The target is a TIGR00725 family protein from an Actinomycetes bacterium.

Target sequence: MNTPPYVAVIGASNATEWELASAERVGQLLAEAGYVLVCGGLGGVMDAAARGSAAGGGISIGILPDNERDSASRHLTVAIATGFGEARNVIVARSADAVIAVGGDAVTQLRRLLPQMS

Starting minibinder: MRRRRLREVLYYPDDEDDDDDEDFLFVVLDKDEEGDIEIEVIVVPVNPENRRLFRRVIEIARRIREELEEEEEE

A model of the two together, with the target as the first chain:
């Protein structure tokens, strides 16, 4: 039984206009390809990616830092409250078969994670 | 950042050490100080079973860059 690929999208909560536009298109194109979106579930790039996924009819999963789902993007298909704070980002990355980072801050953070993910 | 065009960095470890290497594709969309959109791709190593996925994800990133650059030409 094959499952669809999971692709994580990461980026800033306080994102610029081009980052938001890019994230939304990423989410939409992933949905059209039949891929599941995984993200941190909050605002900015995460919310834009979830919005694009919903517009493309896709499935999106938010892995949230809090104990409750109150802050979850309303565009998510599934929201999971972990209570792990920023540590949940490792879950986002490890759940995915590929990762797309939008914006320079996300690049720096993800590059620091690469050795820990192997 | 002196990125004028698409910049792809593909890294395929080619040692004979292929013991259960985990496939991992990491694609970065970034805008440099000059306003150019760059794509960086980090691949560690490529499992043939995932080759189609990675190609599709890279193509998605390229398409987004082309769309954003077309908007800026106006």
């Amino acid at each position: 039984m094959n499952t669809p690929p999971y692709v994580a999208v990461i980026g800033a909560s306080n994102a610029t206009e081009w980052e938001l536009a890019s994230a939304e298109r990423v989410g939409q194109l992933l949905a059209e390809a039949g891929y599941v979106l995984v993200c941190g579930g909050l605002g900015g790039v995460m919310d834009a990616a979830a919005r694009g996924s919903a517009a493309g009819g896709g499935i999106s999963i938010g892995i949230l830092p809090d104990n409750e789902r109150d802050s979850a993007s309303r565009h998510l298909t599934v929201a999971i409250a972990t209570g792990f704070g920023e540590a949940r980002n490792v879950i986002v990355a490890r759940s995915a078969d590929a990762v797309i980072a939008v914006g320079g801050d996300a690049v720096t953070q993800l590059r620091r994670l690469l050795p820990q993910m192997s | 950042m002196r990125r004028r065009r698409l910049r792809e960095v593909l890294y395929y470890p080619d040692d004979e050490d292929d013991d259960d290497d985990e496939d991992f594709l990491f694609v970065v969309l970034d805008k440099d100080e000059e306003g150019d959109i760059e794509i960086e791709v980090i691949v560690v190593p490529v499992n043939p079973e995932n080759r189609r996925l990675f190609r599709r994800v890279i193509e998605i990133a390229r398409r987004i860059r082309e769309e954003l650059e077309e908007e800026e030409e106006e």

Every structure and binding change here is a computed prediction, unconfirmed by measurement.

## Mutant 1

Q: Can you tell me whether giving the binder methionine in place of Val28, aspartate in place of Glu34 and valine in place of Ile64 damages the interface?

A: No, predicted binding benefits, and this mutant becomes the incumbent. The start has no reliable docked position. Now strand residue Met28 packs against the target's Val107 and Leu110, and helix residue Val64 against its Ser22, Arg25 and Val26. Loop residue Asp34 makes no lasting contact. No single edit can be credited.

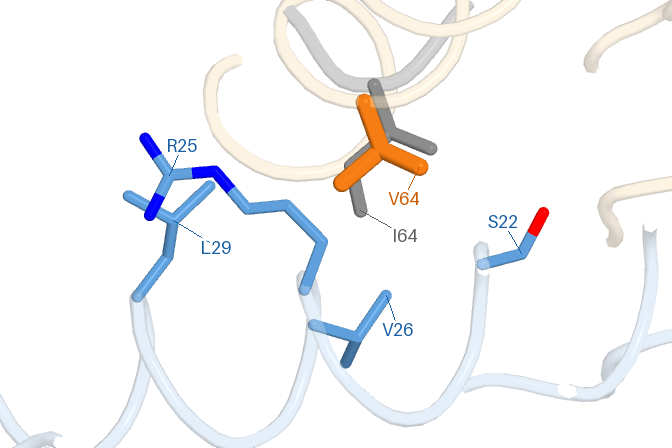
Valine (orange) in place of Ile64 (gray), beside target Ser22, Arg25, Val26 and Leu29 (blue). Throughout, dashed lines are the polar contacts of just the one model drawn; some don't hold up in repeat predictions, and the text doesn't count them.

## Mutant 2

Q: Is it true that asparagine in place of Arg56 leaves binding unaffected?

A: Yes, predicted binding is essentially unaffected, and the incumbent stays. Both side chains rest on the target's Tyr35, and asparagine adds a hydrogen bond to it. Arginine's charge seems dispensable.

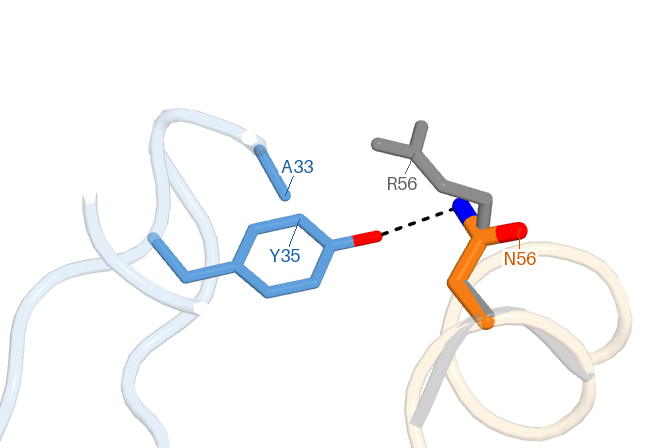
Asparagine in place of Arg56, near target Ala33 and Tyr35.

## Mutant 3

Q: Does histidine in place of Val64 gain or lose affinity?

A: It likely loses a great deal and is discarded. Valine nestles against the target's Ser22, Arg25 and Val26, whereas this mutant cannot be docked reliably. A bigger, polar ring probably fits that spot badly.

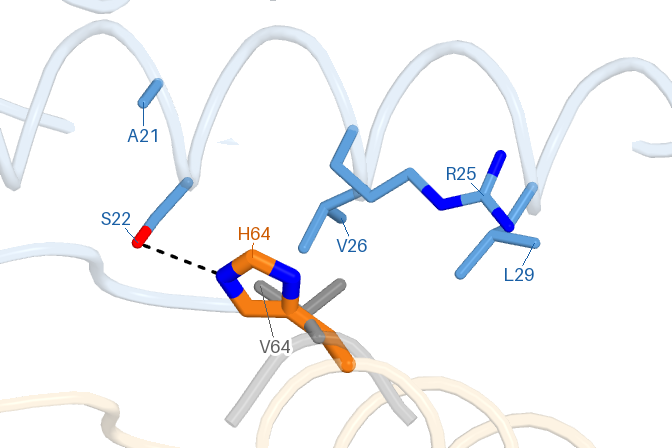
Histidine in place of Val64, near target Ser22, Arg25 and Val26.

## Mutant 4

Q: I wonder, do aspartate in place of Ile60, lysine in place of Arg63 and asparagine in place of Glu67 make a weaker binder?

A: Yes, far weaker in prediction, with no dependable pose; the incumbent stays. Ile60 covers the target's Leu29 and Leu30, Arg63 touches its Leu29, and Glu67 forms a salt bridge with its Arg25. Burying a charge against leucines and losing that bridge could both hurt.

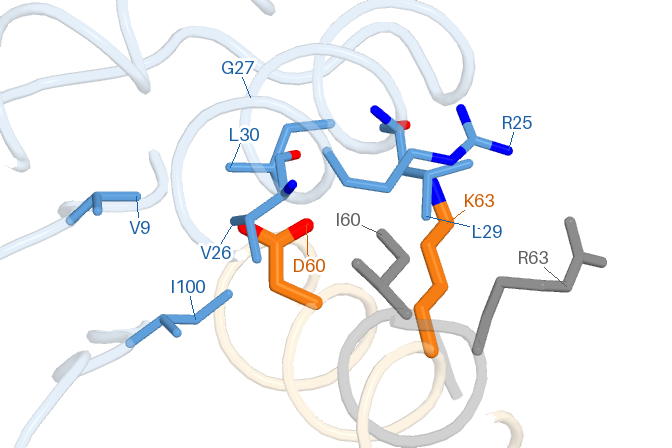
Aspartate in place of Ile60 and lysine in place of Arg63, overlaid on the earlier pose near target Arg25, Leu29 and Leu30.

## Mutant 5

Q: Does phenylalanine in place of Arg56 enhance affinity over the incumbent?

A: No, predicted affinity is diminished, and the edit is dropped. Arginine lies against the target's Tyr35; with phenylalanine, the docking becomes uncertain. Since asparagine is tolerated, this position may prefer polar side chains.

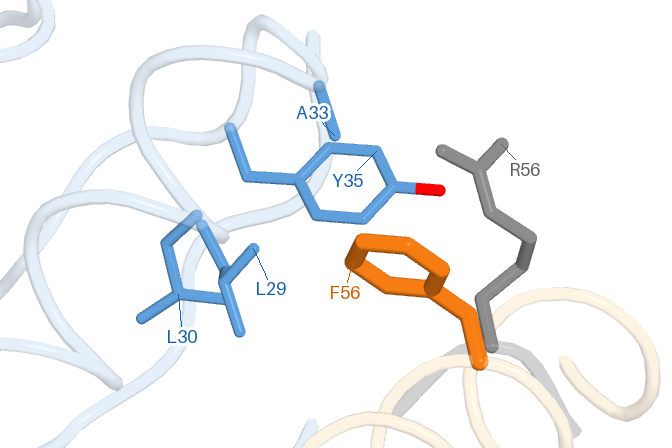
Phenylalanine in place of Arg56, near target Ala33 and Tyr35.

## Mutant 6

Q: Would you say that valine in place of Asp21, histidine in place of Asp30 and phenylalanine in place of Leu53 damage the interface?

A: No, predicted binding benefits greatly, and all three carry forward. Helix residue Phe53 keeps leucine's contacts with the target's Pro5, Tyr35 and Asp97 and adds Val7 and Ala98. His30 gives up a hydrogen bond to the target's Gly104 backbone, and position 21 makes no lasting contact either way. Fuller hydrophobic packing is a plausible cause, though no mutant isolates it.

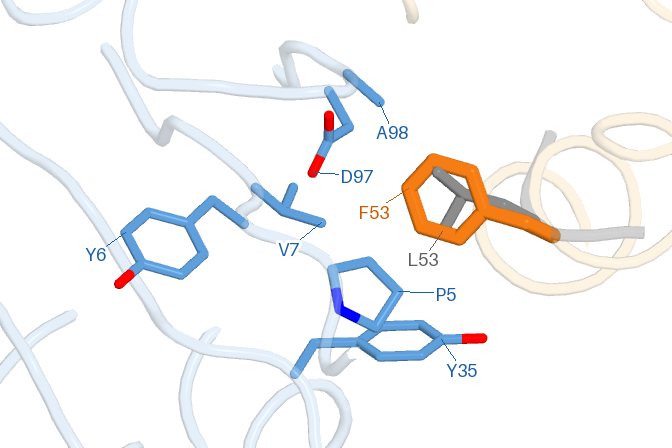
Phenylalanine in place of Leu53, near target Pro5, Val7, Tyr35, Asp97 and Ala98.

## Mutant 7

Q: Is it true that glutamine in place of Ile60 leaves binding unaffected?

A: No, predicted binding drops sharply, so isoleucine stays. Glutamine still touches the target's Leu29 but loses Leu30. These leucines apparently need a hydrophobic partner, which fits the earlier loss involving aspartate.

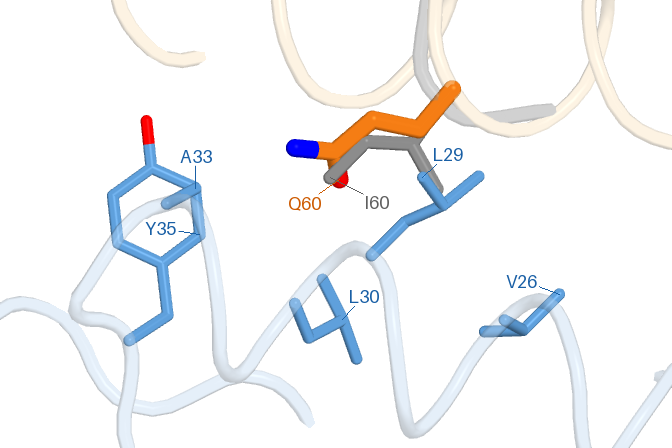
Glutamine in place of Ile60, near target Leu29 and Leu30.

## Mutant 8

Q: Is affinity gained or lost with valine in place of Phe26, leucine in place of Val27 and threonine in place of Met28?

A: Much is likely lost, and the incumbent stands. This strand keeps its backbone hydrogen bonds to the target's Val99 and Ala101. However, position 26 trades the target's Ala101, Gln109 and Leu113 for Leu110, and position 28 also touches less. The shorter side chains probably underfill the hydrophobic surface.

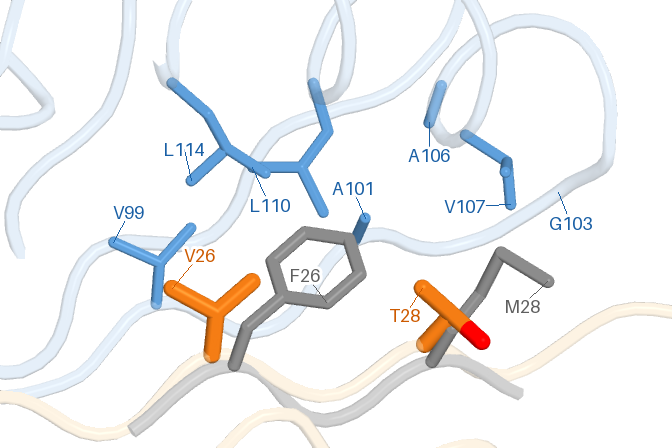
Valine in place of Phe26 and threonine in place of Met28, near target Val99, Ala101, Val107 and Leu110.

## Mutant 9

Q: Might isoleucine in place of Phe26, glutamate in place of Arg63 and leucine in place of Val64 make a weaker binder?

A: Yes, a much weaker one is predicted, and it is set aside. Glu63 turns a like-charge encounter with the target's Arg25 into a salt bridge. Yet Ile26 touches only the target's Leu110, and Leu64 loses the target's Val26. Lost packing seems to outweigh the charge pairing.

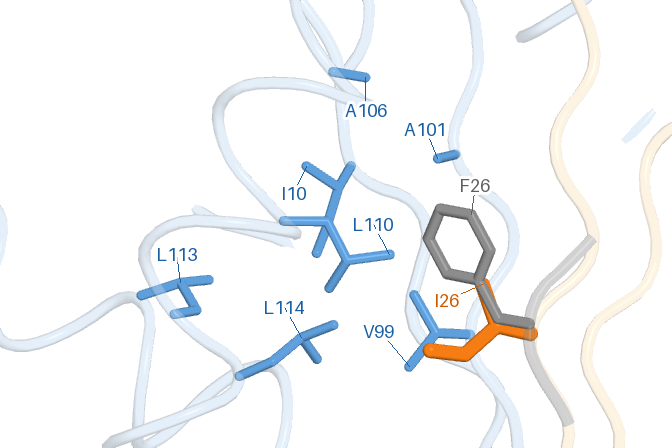
Isoleucine in place of Phe26, near target Val99, Leu110 and Leu113.

## Mutant 10

Q: Does isoleucine in place of Leu68 enhance affinity over the incumbent?

A: Yes, predicted affinity is enhanced, and this becomes the incumbent. Leucine touches the target's Trp18, Ala21 and Ser22, while isoleucine keeps just Ala21 and Ser22. The contacts do not explain the gain.

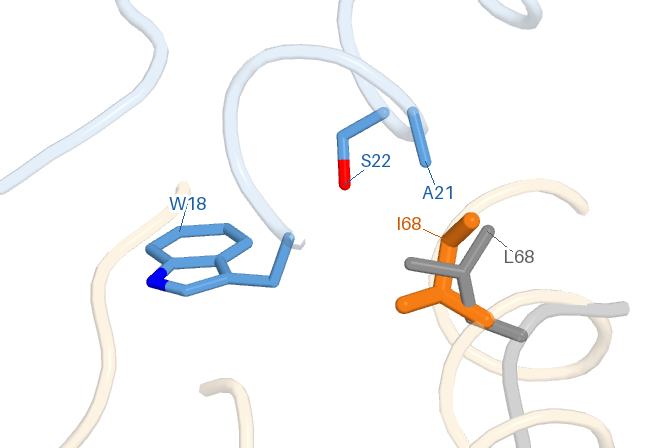
Isoleucine in place of Leu68, near target Trp18, Ala21 and Ser22.

## Mutant 11

Q: Can you tell me whether phenylalanine in place of Met28, tyrosine in place of Leu29 and tyrosine in place of Glu40 damage the interface?

A: Yes, binding likely suffers badly, and none is kept. Phe28 retains methionine's partners, Tyr29 adds packing on the target's Trp18, Ser22 and Ile100, and Tyr40 loses a faint touch on its Arg111. The contacts offer no clear cause, though the rings may crowd the strand.

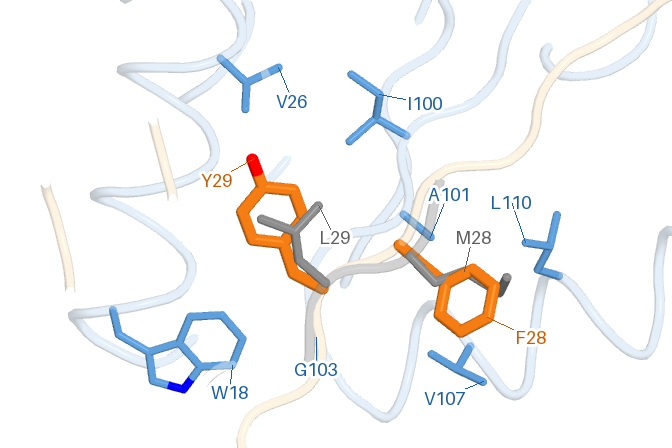
Tyrosine in place of Leu29 and phenylalanine in place of Met28, near target Trp18, Ile100, Val107 and Leu110.

## Mutant 12

Q: Is binding unaffected by isoleucine in place of Val27, proline in place of Lys31 and leucine in place of Ile68?

A: No, predicted binding falls steeply; the incumbent remains. Ile27 adds contact with the target's Ile100, Pro31 still meets its Trp18, and Leu68 loses its Ala21. Leucine undoes the earlier gain, and proline, lacking a backbone NH, may disturb the strand.

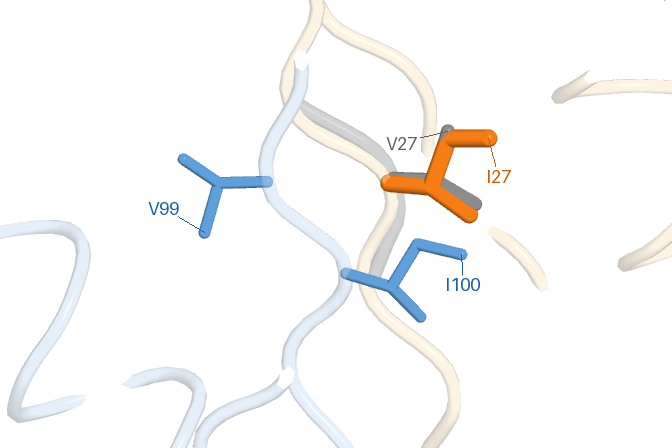
Isoleucine in place of Val27, near target Val99 and Ile100.

## Mutant 13

Q: Do alanine in place of Phe24, leucine in place of Phe26 and leucine in place of Glu67 gain or lose affinity?

A: They likely lose heavily and are dropped. Ala24 gives up a light touch on the target's Asp97, and Leu26 loses its Val99 and Met117. Leu67 cannot form the salt bridge to the target's Arg25, although the binder's Glu71 takes that over. Shrinking position 26 is again a suspect.

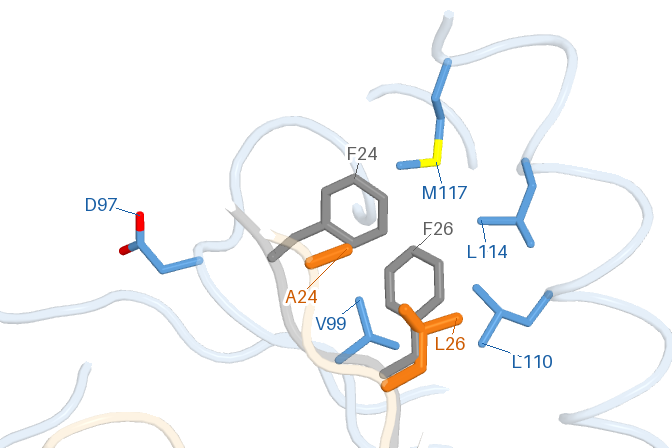
Leucine in place of Phe26 and alanine in place of Phe24, near target Asp97, Val99 and Met117.

## Mutant 14

Q: I wonder, do isoleucine in place of Leu25, valine in place of Leu29 and asparagine in place of Ile42 weaken the binder?

A: Yes, greatly in prediction, so the incumbent stays. Backbone pairing survives and Val29 reaches the target's Trp18, but Asn42 loses a slight contact with its Leu114, and the binder's Ile68 leaves its Ser22. Such small shifts do not readily explain the loss.

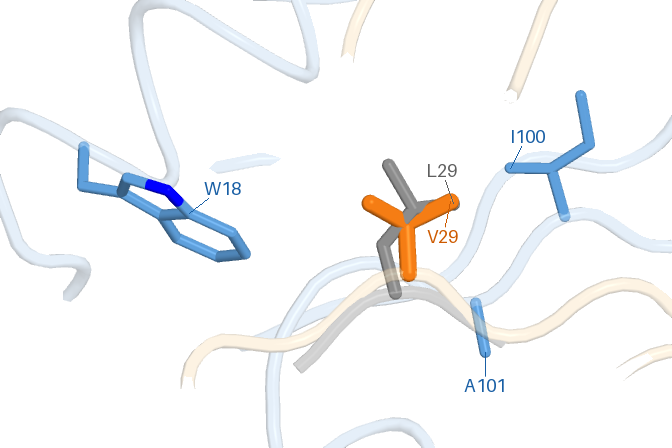
Valine in place of Leu29, near target Trp18, Ile100 and Ala101.

## Mutant 15

Q: Do asparagine in place of Phe24, aspartate in place of Val57 and proline in place of Arg63 enhance affinity?

A: No, predicted affinity is greatly diminished, no trustworthy pose emerges, and none is kept. Val57 packs against the target's Ile100, where aspartate would bury a charge. Proline could also kink the helix where Arg63 meets the target's Leu29.

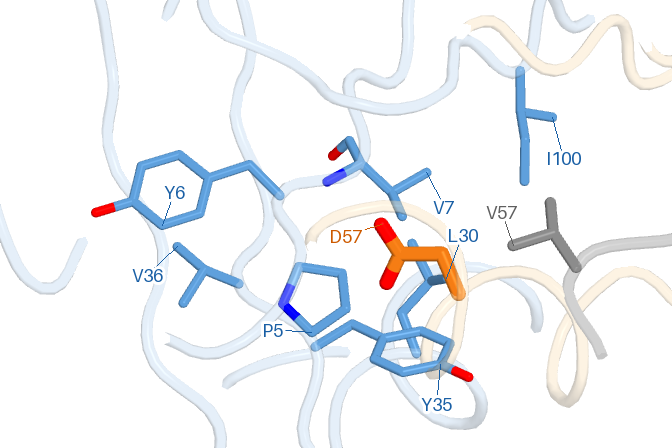
Aspartate in place of Val57, overlaid on the earlier pose near target Val7, Leu30 and Ile100.

## Mutant 16

Q: Would you say that valine in place of Leu25, isoleucine in place of Val27 and aspartate in place of Glu67 damage the interface?

A: Yes, binding likely suffers severely, and the incumbent holds. Val25 still touches the target's Ala98, Ile27 adds its Ile100, and Asp67 still pairs with its Arg25. The contacts leave this loss unexplained.

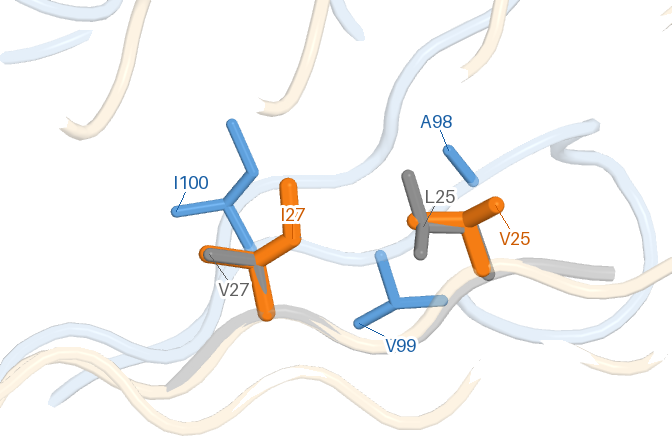
Isoleucine in place of Val27 and valine in place of Leu25, near target Ala98, Val99 and Ile100.

## Mutant 17

Q: Is it true that arginine in place of Phe24 leaves binding unaffected?

A: No, predicted binding drops, so phenylalanine stays. It only grazes the target's Asp97, while arginine also brushes Ala93, Arg94, Ala96 and Met117 without gripping any. The ring may instead help support the binder's fold.

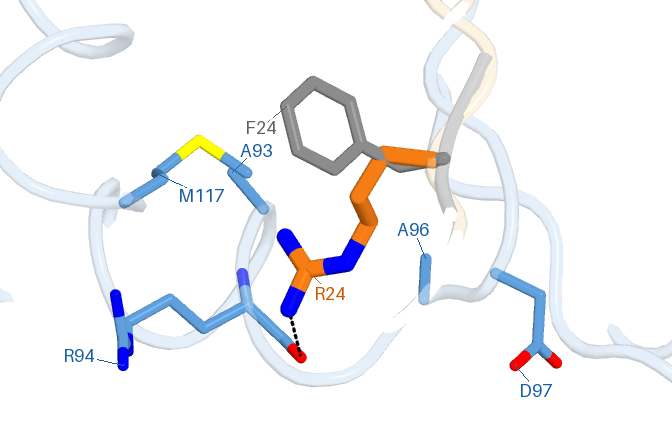
Arginine in place of Phe24, near target Arg94, Asp97 and Met117.

## What the target wants

Mutant 10 is the best overall, with a confidently modelled interface and far better predicted binding than the start.

Final sequence: MRRRRLREVLYYPDDEDDDDVEDFLFVMLHKDEDGDIEIEVIVVPVNPENRRFFRRVIEIARRVREEIEEEEEE

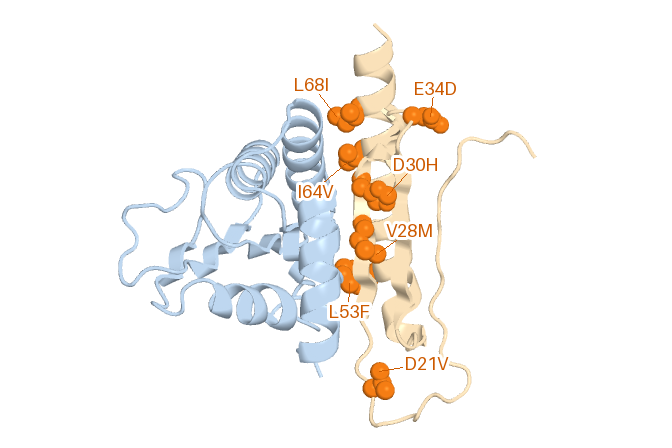
The final complex, with the target pale blue, the binder pale orange and side chains changed from the start as orange spheres.

The predictions favor a binder strand whose Leu25, Val27 and Leu29 form backbone hydrogen bonds with the target's Val99, Ala101 and Gly103. Large hydrophobic side chains, Phe26 and Met28, cover the target's surface around Leu110, though their roles are inferred from combined edits.

On the binder's helix, they favor aromatic Phe53 against the target's Val7 and Tyr35, polar arginine or asparagine at 56, and aliphatic Val57 and Ile60 against the target's Ile100 and its Leu29 and Leu30, respectively. Compact Val64 and Ile68 sit by the target's Ser22, and acidic Glu67 pairs with its Arg25.

They disfavor polar side chains at binder positions 60 and 64, phenylalanine at 56, arginine at 24, and probably anything smaller at 26. An added contact or salt bridge alone does not ensure better predicted binding.